Biochemist: The target is a Fic family protein from Bacteroides, possibly just one domain of it: MVEKEHLSTTQVENLIAVIGENTYSVTEMMEKLQLNNRRYFTKEYLKIAVTEGQVEPIYPESPNHPRQKYRLTDKGKGLLQ

The starting antibody Fv, with heavy (HC) and light (LC) chains each numbered sequentially, is: VH: QVQLQESGPGLVKPSETLSLTCAVSGYSIEDFEDLGWIRQPPGKGLEWIGSIHSFLLTSYNPSLKSRVTISVDTSKNQFSLKLSSVTAADTAVYYCAGRLFEEPGGDNWGQGTLVTVSS VL: QSVLTQPPSVSAAPGQKVTISCSGSSSSDDDDVFSWYQQLPGTAPKRLIYDDSKRPSGIPDRFSGSKSGTSATLGITGLQTGDEADYYCGTQGYSTPTVFGGGTKLEIK

Predicted starting complex, target first:
């Protein structure tokens, strides 16, 4: 069990744990979280984590790149475990 | 059923700020994964201005970046373009565009609005 | 990649096939992806192809896209008079935000 009392939401805590030290597409993150709705995932997980500086895109100059992936920032890695 | 519509002054004086708004109807603006602005000088090709992905990841055309701001007002279901210090070279038809989360690879464009920069 | 080159025009008869090229100067290792847009006279552009070769919903399969190295090709089969339009390629990559080609006028004779 992971206690994450300093994260902004439980959903973001789960996203950070799922990503770990990997680099994942939106589809891969959603699969690991067992989510089927891309809009819901983006609004309730990804947007929050990126806004909080915990997750970042690997194509920063082309955010809508169809092959975009995401990874933890140093701040996000600090929240693991 | 989704509609995007540009609005703003059709005539802007040199050195002033071009300001346009794109009104979204038929959907919440939060239903869009991508929102952006593109322009086309009369009789010429397309030039991408900038976009917002997932409501916070902005990207701007490097040639315009020092002069351009794109912003979203979810309470009004609108997003906006500001382009400062305009010259005659900024005369163009301006399009807003967006892509719904439910439309992989798709796009929805406004009809475009001509902005003329002239004294 | 900062410049995409397209032929200024191409022409063909109804029912025929045409290809439109889009050439960049950057390395294929830059993870560039191509898109294609149709602009009918007096209208806003419409995306035909994304991610090199995928069609958005509602785009018929007589429109096809392919990529080879730093170049992309739009193919249109079964040409119709309503296909007379300007066609733009677009690209984006790791360090390159969206860039459009200069456009190709397709004339149907």
């Amino acid at each position: 069990m992971v206690e994450k009392e300093h994260l902004s939401t439980t959903q973001v805590e789960n996203l950070i744990a799922v990503i770990g030290e990997n680099t994942y597409s939106v589809t891969e993150m959603m699969e690991k979280l067992q989510l089927n709705n891309r809009r819901y995932f983006t609004k309730e997980y990804l947007k929050i984590a990126v806004t909080e500086g915990q997750v970042e895109p690997i194509y920063p100059e082309s955010p809508n790149h169809p092959r975009q992936k995401y990874r933890l920032t140093d701040k996000g890695k600090g929240l693991l475990q | 059923q989704v509609q995007l519509q540009e609005s703003g002054p059709g005539l802007v004086k040199p050195s002033e700020t071009l300001s346009l708004t794109c009104a979204v109807s038929g959907y919440s603006i939060e239903d869009f994964e991508d929102l952006g602005w593109i322009r086309q000088p009369p009789g010429k090709g397309l030039e991408w201005i900038g976009s917002i992905h997932s409501f916070l990841l902005t990207s701007y055309n490097p040639s315009l970046k020092s002069r351009v701001t794109i912003s979203v007002d979810t309470s009004k279901n609108q997003f906006s373009l500001k382009l400062s210090s305009v010259t005659a070279a900024d005369t163009a038809v301006y399009y807003c565009a967006g892509r719904l989360f439910e439309e992989p690879g798709g796009d929805n464009w406004g009809q475009g609005t001509l902005v003329t920069v002239s004294s | 990649q900062s410049v995409l080159t397209q032929p200024p025009s191409v022409s063909a008869a109804p029912g025929q096939k045409v290809t439109i090229s889009c050439s960049g100067s950057s390395s294929s290792d830059d993870d560039d992806v191509f898109s294609w847009y149709q602009q009918l006279p007096g209208t806003a552009p419409k995306r035909l192809i994304y991610d090199d070769s995928k069609r958005p919903s509602g785009i018929p399969d007589r429109f096809s896209g392919s990529k080879s190295g730093t170049s992309a090709t739009l193919g249109i089969t079964g040409l119709q008079t309503g296909d007379e339009a300007d066609y733009y390629c677009g690209t984006q990559g790791y360090s390159t935000p969206t860039v459009f080609g200069g456009g190709t006028k397709l004339e149907i004779k």

Structural biologist: Every structure and effect here is a computed prediction, with no binding measurement behind it.

Biochemist: What does HC E30→V/HC D34→Y do?

Structural biologist: It is predicted to be very harmful, so the starting design remains the parent. HC E30, in CDR-H1, forms a salt bridge with K43 on a target helix, and HC D34 rests against the target's loop residue N64. The variant cannot be placed reliably. Losing the charge pair or crowding N64 with a ring could each be responsible.

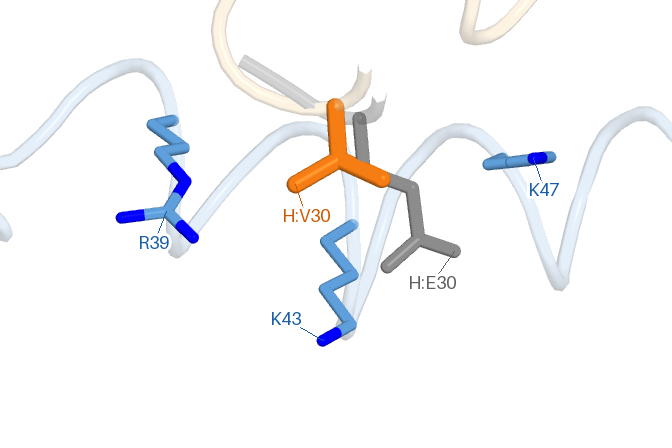
HC E30→V near target R39, K43 and K47, with the old side chain gray, the new one orange and target residues blue. Each close-up shows one of several predicted models, with close polar atoms joined by dashes; the text follows the consensus of the predictions, so the two can differ.

Biochemist: And HC E30→D/HC F101→I/LC D31→S?

Structural biologist: The prediction is harmful, and the parent stays. Besides shortening the acid that meets target K43, this removes the CDR-H3 ring lying against target R38, R39 and T42, and changes a CDR-L1 residue that hydrogen-bonds to target Y59 and H65. With the new pose uncertain, I cannot apportion the loss.

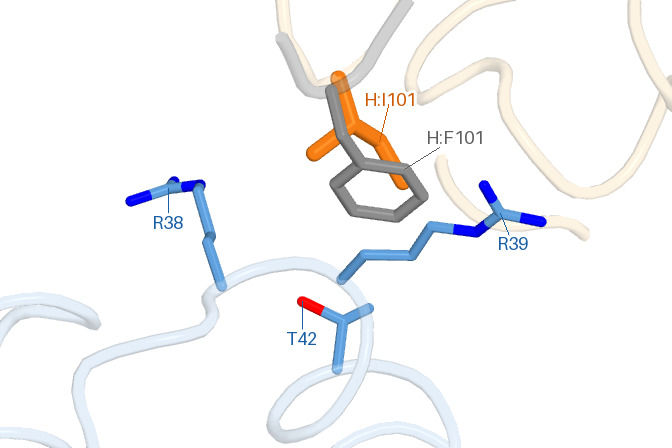
HC F101→I beside target R38, R39 and T42.

Biochemist: How about HC F55→D/LC D52→W/LC P97→N?

Structural biologist: That is predicted to be strongly harmful and is dropped. HC F55 only grazes target K47, as LC P97 does target E61, while LC D52 pairs with target R67. Tryptophan cannot keep that salt bridge, but no dependable pose emerges to show which edit matters.

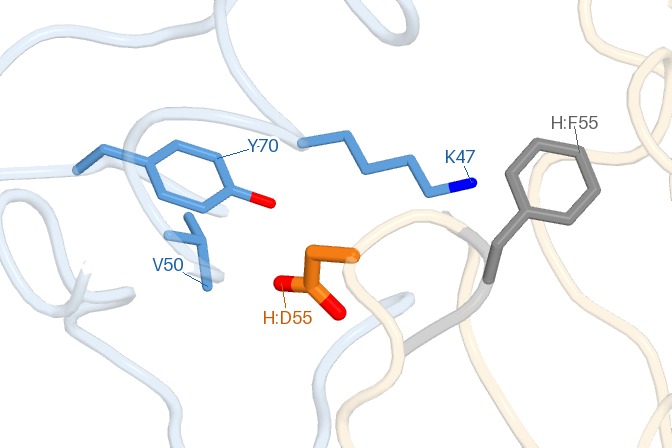
HC F55→D laid onto the parent's pose, with target K47, V50 and Y70.

Biochemist: What happens with HC S59→N/LC V33→S/LC Q92→S?

Structural biologist: A very harmful effect is predicted, so none is kept. All three grip one target loop: HC S59 hydrogen-bonds to the E61 backbone, LC Q92 to S62 and N64, and LC V33 sits against H65, P66 and R67. The variant's position is unresolved; the shorter LC side chains may leave that loop poorly supported.

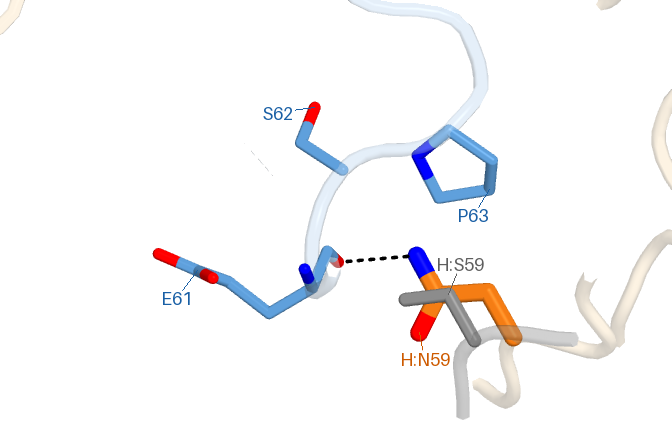
HC S59→N with target E61, S62 and P63.

Biochemist: Then HC L57→V/HC F101→D/LC G93→Q?

Structural biologist: Again the prediction is severely harmful, and we keep the parent. HC L57 covers target P63, HC F101 covers part of the helix, and LC G93 skims target Y59, S62 and H65. Less nonpolar surface or more bulk at the glycine might hurt, though there is no trustworthy pose to inspect.

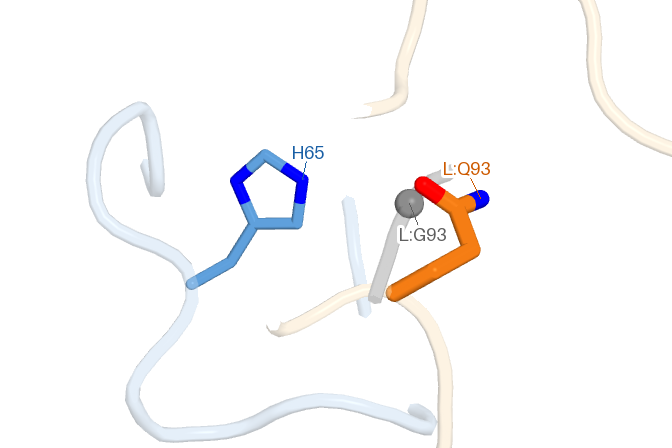
LC G93→Q beside target H65.

Biochemist: What about HC H53→V/HC S54→I/HC S59→R, all in CDR-H2?

Structural biologist: They are predicted to be harmful together and are set aside. HC V53 keeps the histidine's contact with target P63 but loses N64, and HC I54 still only brushes target T42. HC R59 gains a salt bridge to target E61 and moves its backbone hydrogen bond from E61 to P60. Meanwhile HC E33 and HC F101 lose packing against target R38 and R39, respectively. The new charge pair seemingly cannot offset the losses.

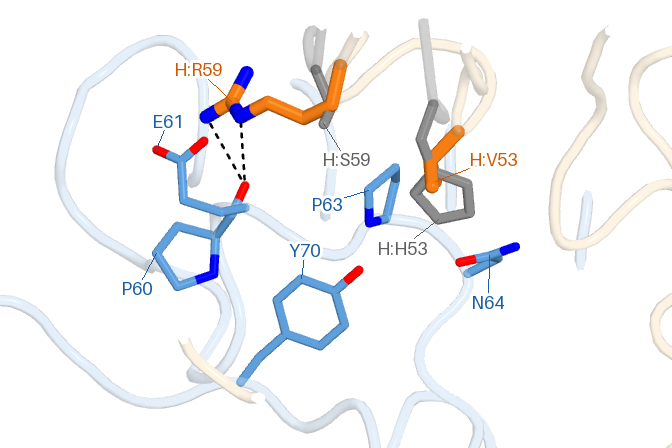
HC S59→R/HC H53→V with target P60, E61, P63, N64 and Y70.

Biochemist: And LC G93→Q by itself?

Structural biologist: Alone it is predicted to be very harmful, so glycine stays. The variant has no credible placement. This CDR-L3 position lies close to the target loop, and I infer either that glutamine lacks room or that the backbone needs glycine's flexibility. This edit could account for the earlier result that included it.

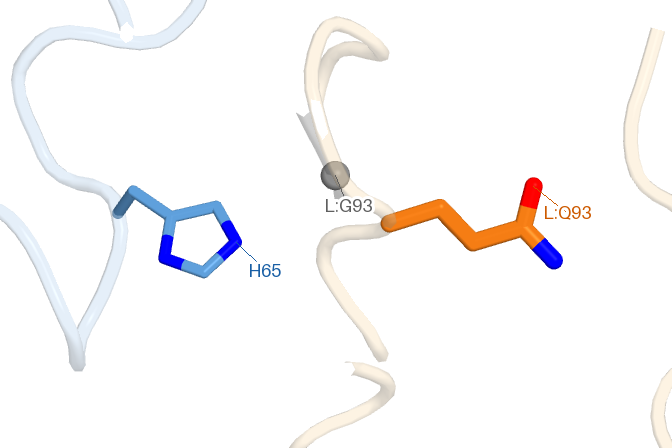
LC G93→Q next to target H65.

Biochemist: How does HC F101→Y/LC Q92→W fare?

Structural biologist: The pair is predicted to be harmful and is not retained. HC Y101 still lies against target R39 and T42 but loses R38. LC W92 makes no lasting target contact, whereas glutamine bonded to S62 and N64 and touched H65. HC S59 also loses its bond to target E61. The loop may prefer a slender polar partner, although the edits are not separated.

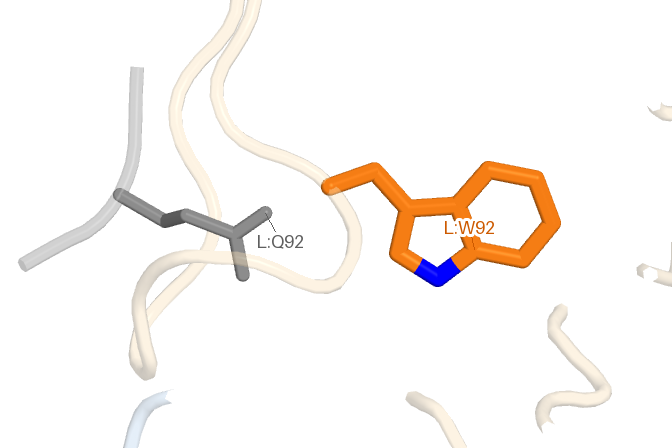
LC Q92→W, with the old binder laid onto the new pose and no target residue near enough to draw.

Biochemist: Consider LC V33→T/LC Q92→L.

Structural biologist: This is predicted to be highly harmful, leaving the parent unchanged. Threonine puts a hydroxyl where valine meets target H65, P66 and R67, and leucine cannot make glutamine's side-chain hydrogen bonds. Sizes change little, so polarity may be the issue, but the pose is too uncertain to tell.

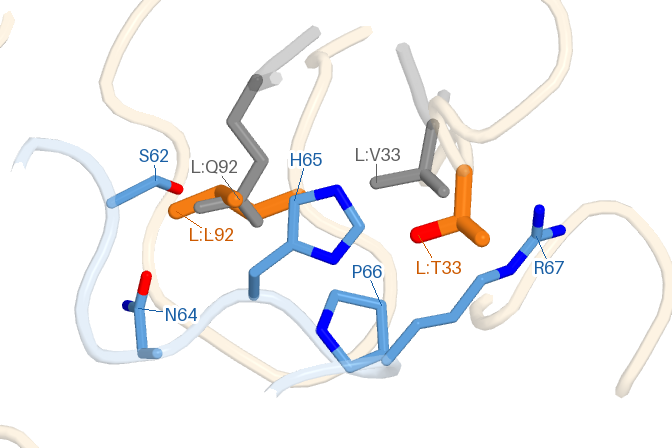
LC Q92→L/LC V33→T laid onto the parent's pose, with target S62, N64, H65, P66 and R67.

Biochemist: What does LC V33→I do alone?

Structural biologist: It is predicted to be harmful, so valine remains. Isoleucine touches the same target H65, P66 and R67. However, HC S59 loses its bond to target E61, LC D31 loses its packing against target Y59, and the framework's LC K67 comes near target R67, positive against positive. The extra carbon may nudge a snug interface out of register.

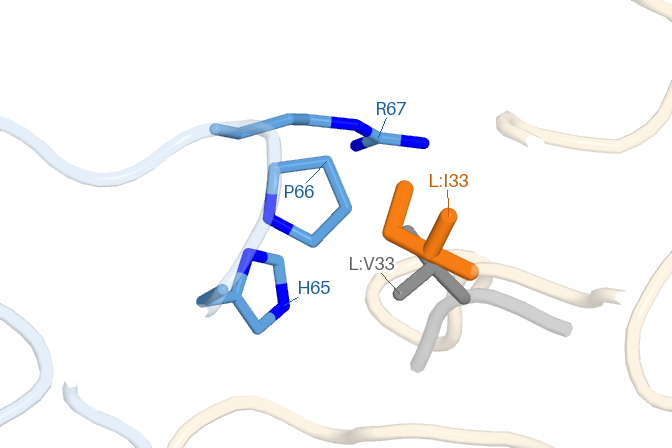
LC V33→I against target H65, P66 and R67.

Biochemist: And HC E33→Y/HC D34→T/HC F55→D?

Structural biologist: Very harmful, by the prediction, and none carries forward. HC E33 gives up its salt bridge to target R38, while the neighbors of target N64 and K47 also change. Removing acids from CDR-H1 plausibly suits the basic helix poorly, but the variant has no settled pose to check.

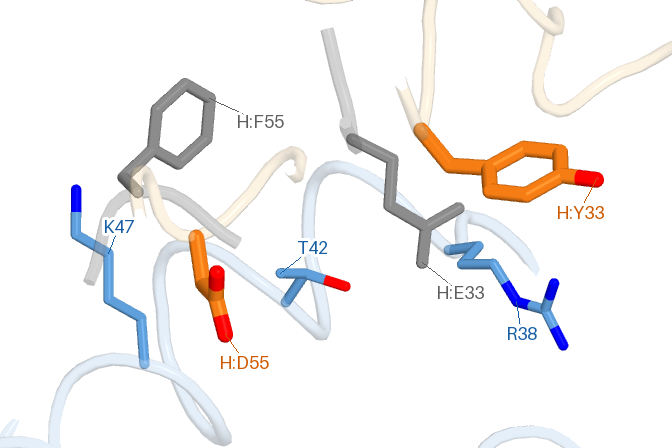
HC E33→Y/HC F55→D with target R38, T42 and K47.

Biochemist: What about HC D31→P/HC S51→N/LC D51→R?

Structural biologist: The set is predicted to be strongly harmful and is discarded. HC D31 pairs with target R39, HC S51 lightly touches target N64, and LC D51 meets target P66 and pairs with R67. Both acids go, and arginine would face arginine. Repulsion is a reasonable guess, as no reliable complex is obtained.

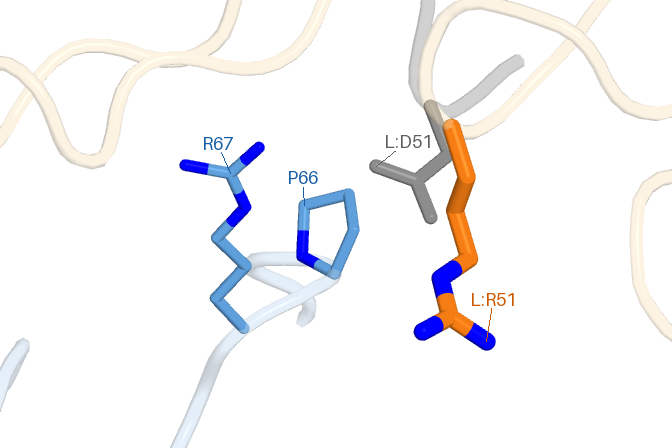
LC D51→R beside target P66 and R67.

Biochemist: How does HC E30→D do on its own?

Structural biologist: It is predicted to be helpful and becomes the parent. Aspartate keeps the salt bridge to target K43 and adds both a salt bridge and a backbone hydrogen bond to R39. The shorter acid appears to sit better between these neighboring helical turns. The earlier loss involving this edit therefore probably came from its companions.

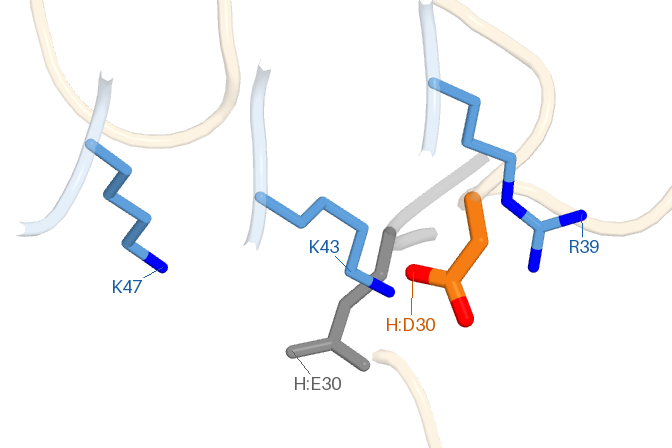
HC E30→D with target R39, K43 and K47.

Biochemist: From there, HC D30→E/HC F55→K?

Structural biologist: That is predicted to be severely harmful, so the parent stands. Restoring glutamate presumably gives up the bonds to target R39, and lysine brings positive charge near target K43 and K47, which the phenylalanine skims. The pose is unresolved, but the earlier design with glutamate has a defined one, making lysine the likelier main culprit.

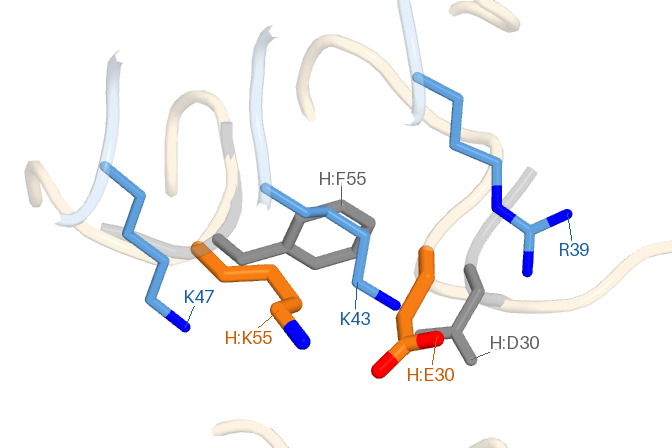
HC D30→E/HC F55→K laid onto the parent's pose, with target R39, K43 and K47.

Biochemist: And HC F55→L/LC D31→I?

Structural biologist: Together they are predicted to be helpful, giving a new parent. Where phenylalanine made glancing contact, HC L55 nestles among target T42, L46, K47 and Y70. HC D34 and HC R99 gain hydrogen bonds to target N64, and HC L57 reaches target P57. Conversely, LC I31 loses the aspartate's contacts with target Y59 and H65, and some packing on target V50 and R67 goes. Leucine's fit is the tempting explanation, though neither edit is isolated.

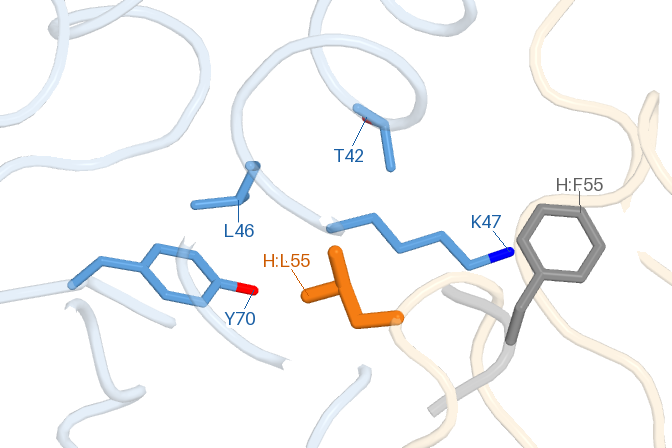
HC F55→L, with the old binder laid onto the new pose, among target T42, L46, K47 and Y70.

Biochemist: What does HC L55→D do?

Structural biologist: The edit is predicted to be harmful, and leucine is kept. Aspartate still touches target K47 and hydrogen-bonds to Y70, but leaves T42 and L46. Elsewhere, polar contacts with target N64 and R67 switch partners. I infer that this hollow favors nonpolar filling despite its nearby lysines, consistent with the earlier designs carrying a charge here.

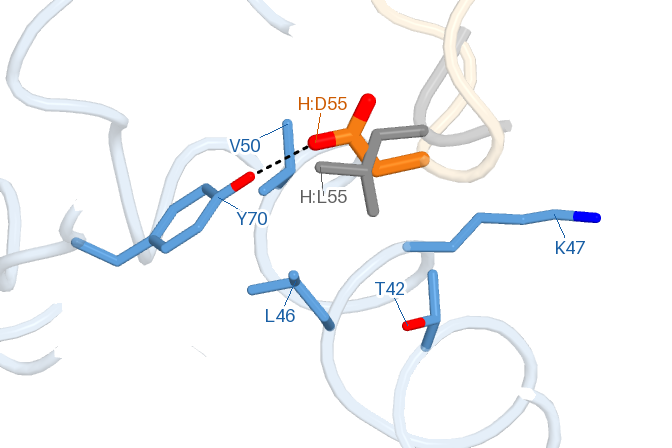
HC L55→D with target T42, L46, K47, V50 and Y70.

Biochemist: How about HC S51→R/HC F101→W?

Structural biologist: They come out as harmful in the prediction and are left behind. HC W101 touches target R38, R39 and T42, just as phenylalanine does. HC R51 now hydrogen-bonds to target N64, as does LC Q92, but HC D34 and HC R99 lose their bonds to it, and HC R99 approaches the like charge of target R38. The new arginine may displace better partners, though tryptophan could contribute.

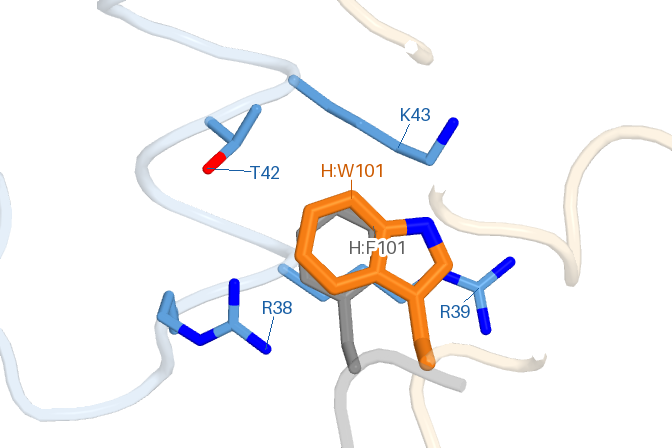
HC F101→W against target R38, R39, T42 and K43.

Biochemist: And HC L56→G/HC P104→L/LC Y94→K?

Structural biologist: This combination is predicted to be helpful and is carried forward. HC G56 loses leucine's contact with target K47, HC position 104 has no steady target contact either way, and LC K94 keeps target Y59 but loses H65. LC Q92 replaces HC R99 in bonding to target N64, and LC D51 replaces LC D32 in pairing with target R67. These contacts do not explain the gain; altered loop shape is one possibility.

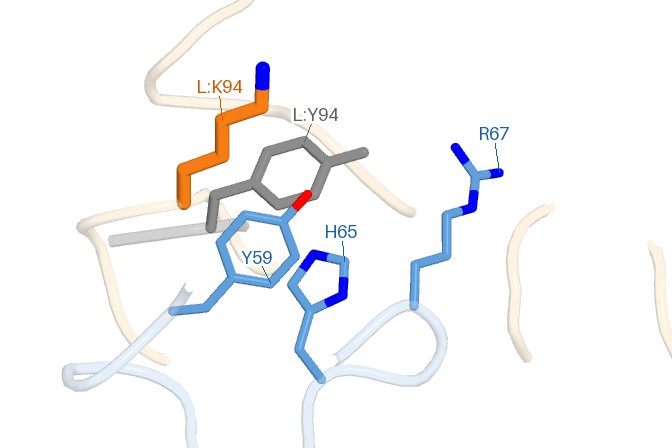
LC Y94→K with target Y59, H65 and R67.

Biochemist: Which design is best overall?

Structural biologist: That last one, predicted to be far better than the start, with a confidently modelled interface. It carries HC E30→D/HC F55→L/HC L56→G/HC P104→L/LC D31→I/LC Y94→K: VH: QVQLQESGPGLVKPSETLSLTCAVSGYSIDDFEDLGWIRQPPGKGLEWIGSIHSLGLTSYNPSLKSRVTISVDTSKNQFSLKLSSVTAADTAVYYCAGRLFEELGGDNWGQGTLVTVSS VL: QSVLTQPPSVSAAPGQKVTISCSGSSSSDDIDVFSWYQQLPGTAPKRLIYDDSKRPSGIPDRFSGSKSGTSATLGITGLQTGDEADYYCGTQGKSTPTVFGGGTKLEIK

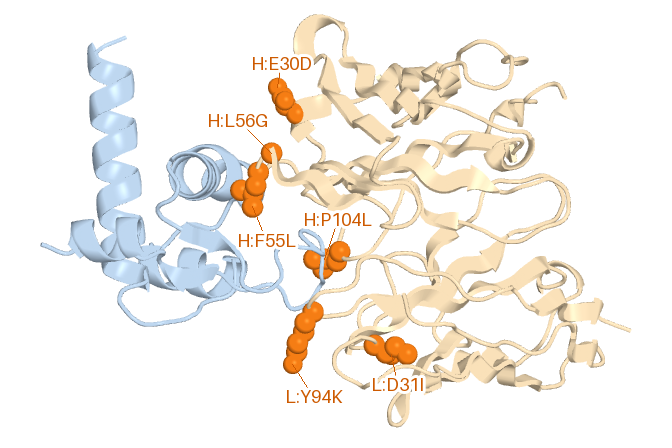
The whole final complex, with the target pale blue, the binder pale orange and side chains that differ from the start as orange spheres.

Biochemist: So what does this target want from a binder?

Structural biologist: The predictions favor acids facing its basic residues: HC D30, D31 and E33 for target R38, R39 and K43, and LC D51 and D52 for target R67. At HC 30, aspartate beats glutamate. They also favor nonpolar contacts of the right size: HC L55 among target T42, L46, K47 and Y70, HC L57 on the target's prolines, HC F101 along the helix, and LC V33 against target H65 and P66.

The target loop from E61 to H65 seems to suit a close, largely polar fit from HC D34, H53 and S59 and LC Q92, with glycine at LC 93. The predictions argue against stripping the acids that pair with the target, putting charge at HC 55, adding positive charge near the target's basic residues, or enlarging LC V33 or G93. Those last two cautions and the preferences at HC 30 and 55 have support from single edits; the rest is inferred from contacts and combined edits.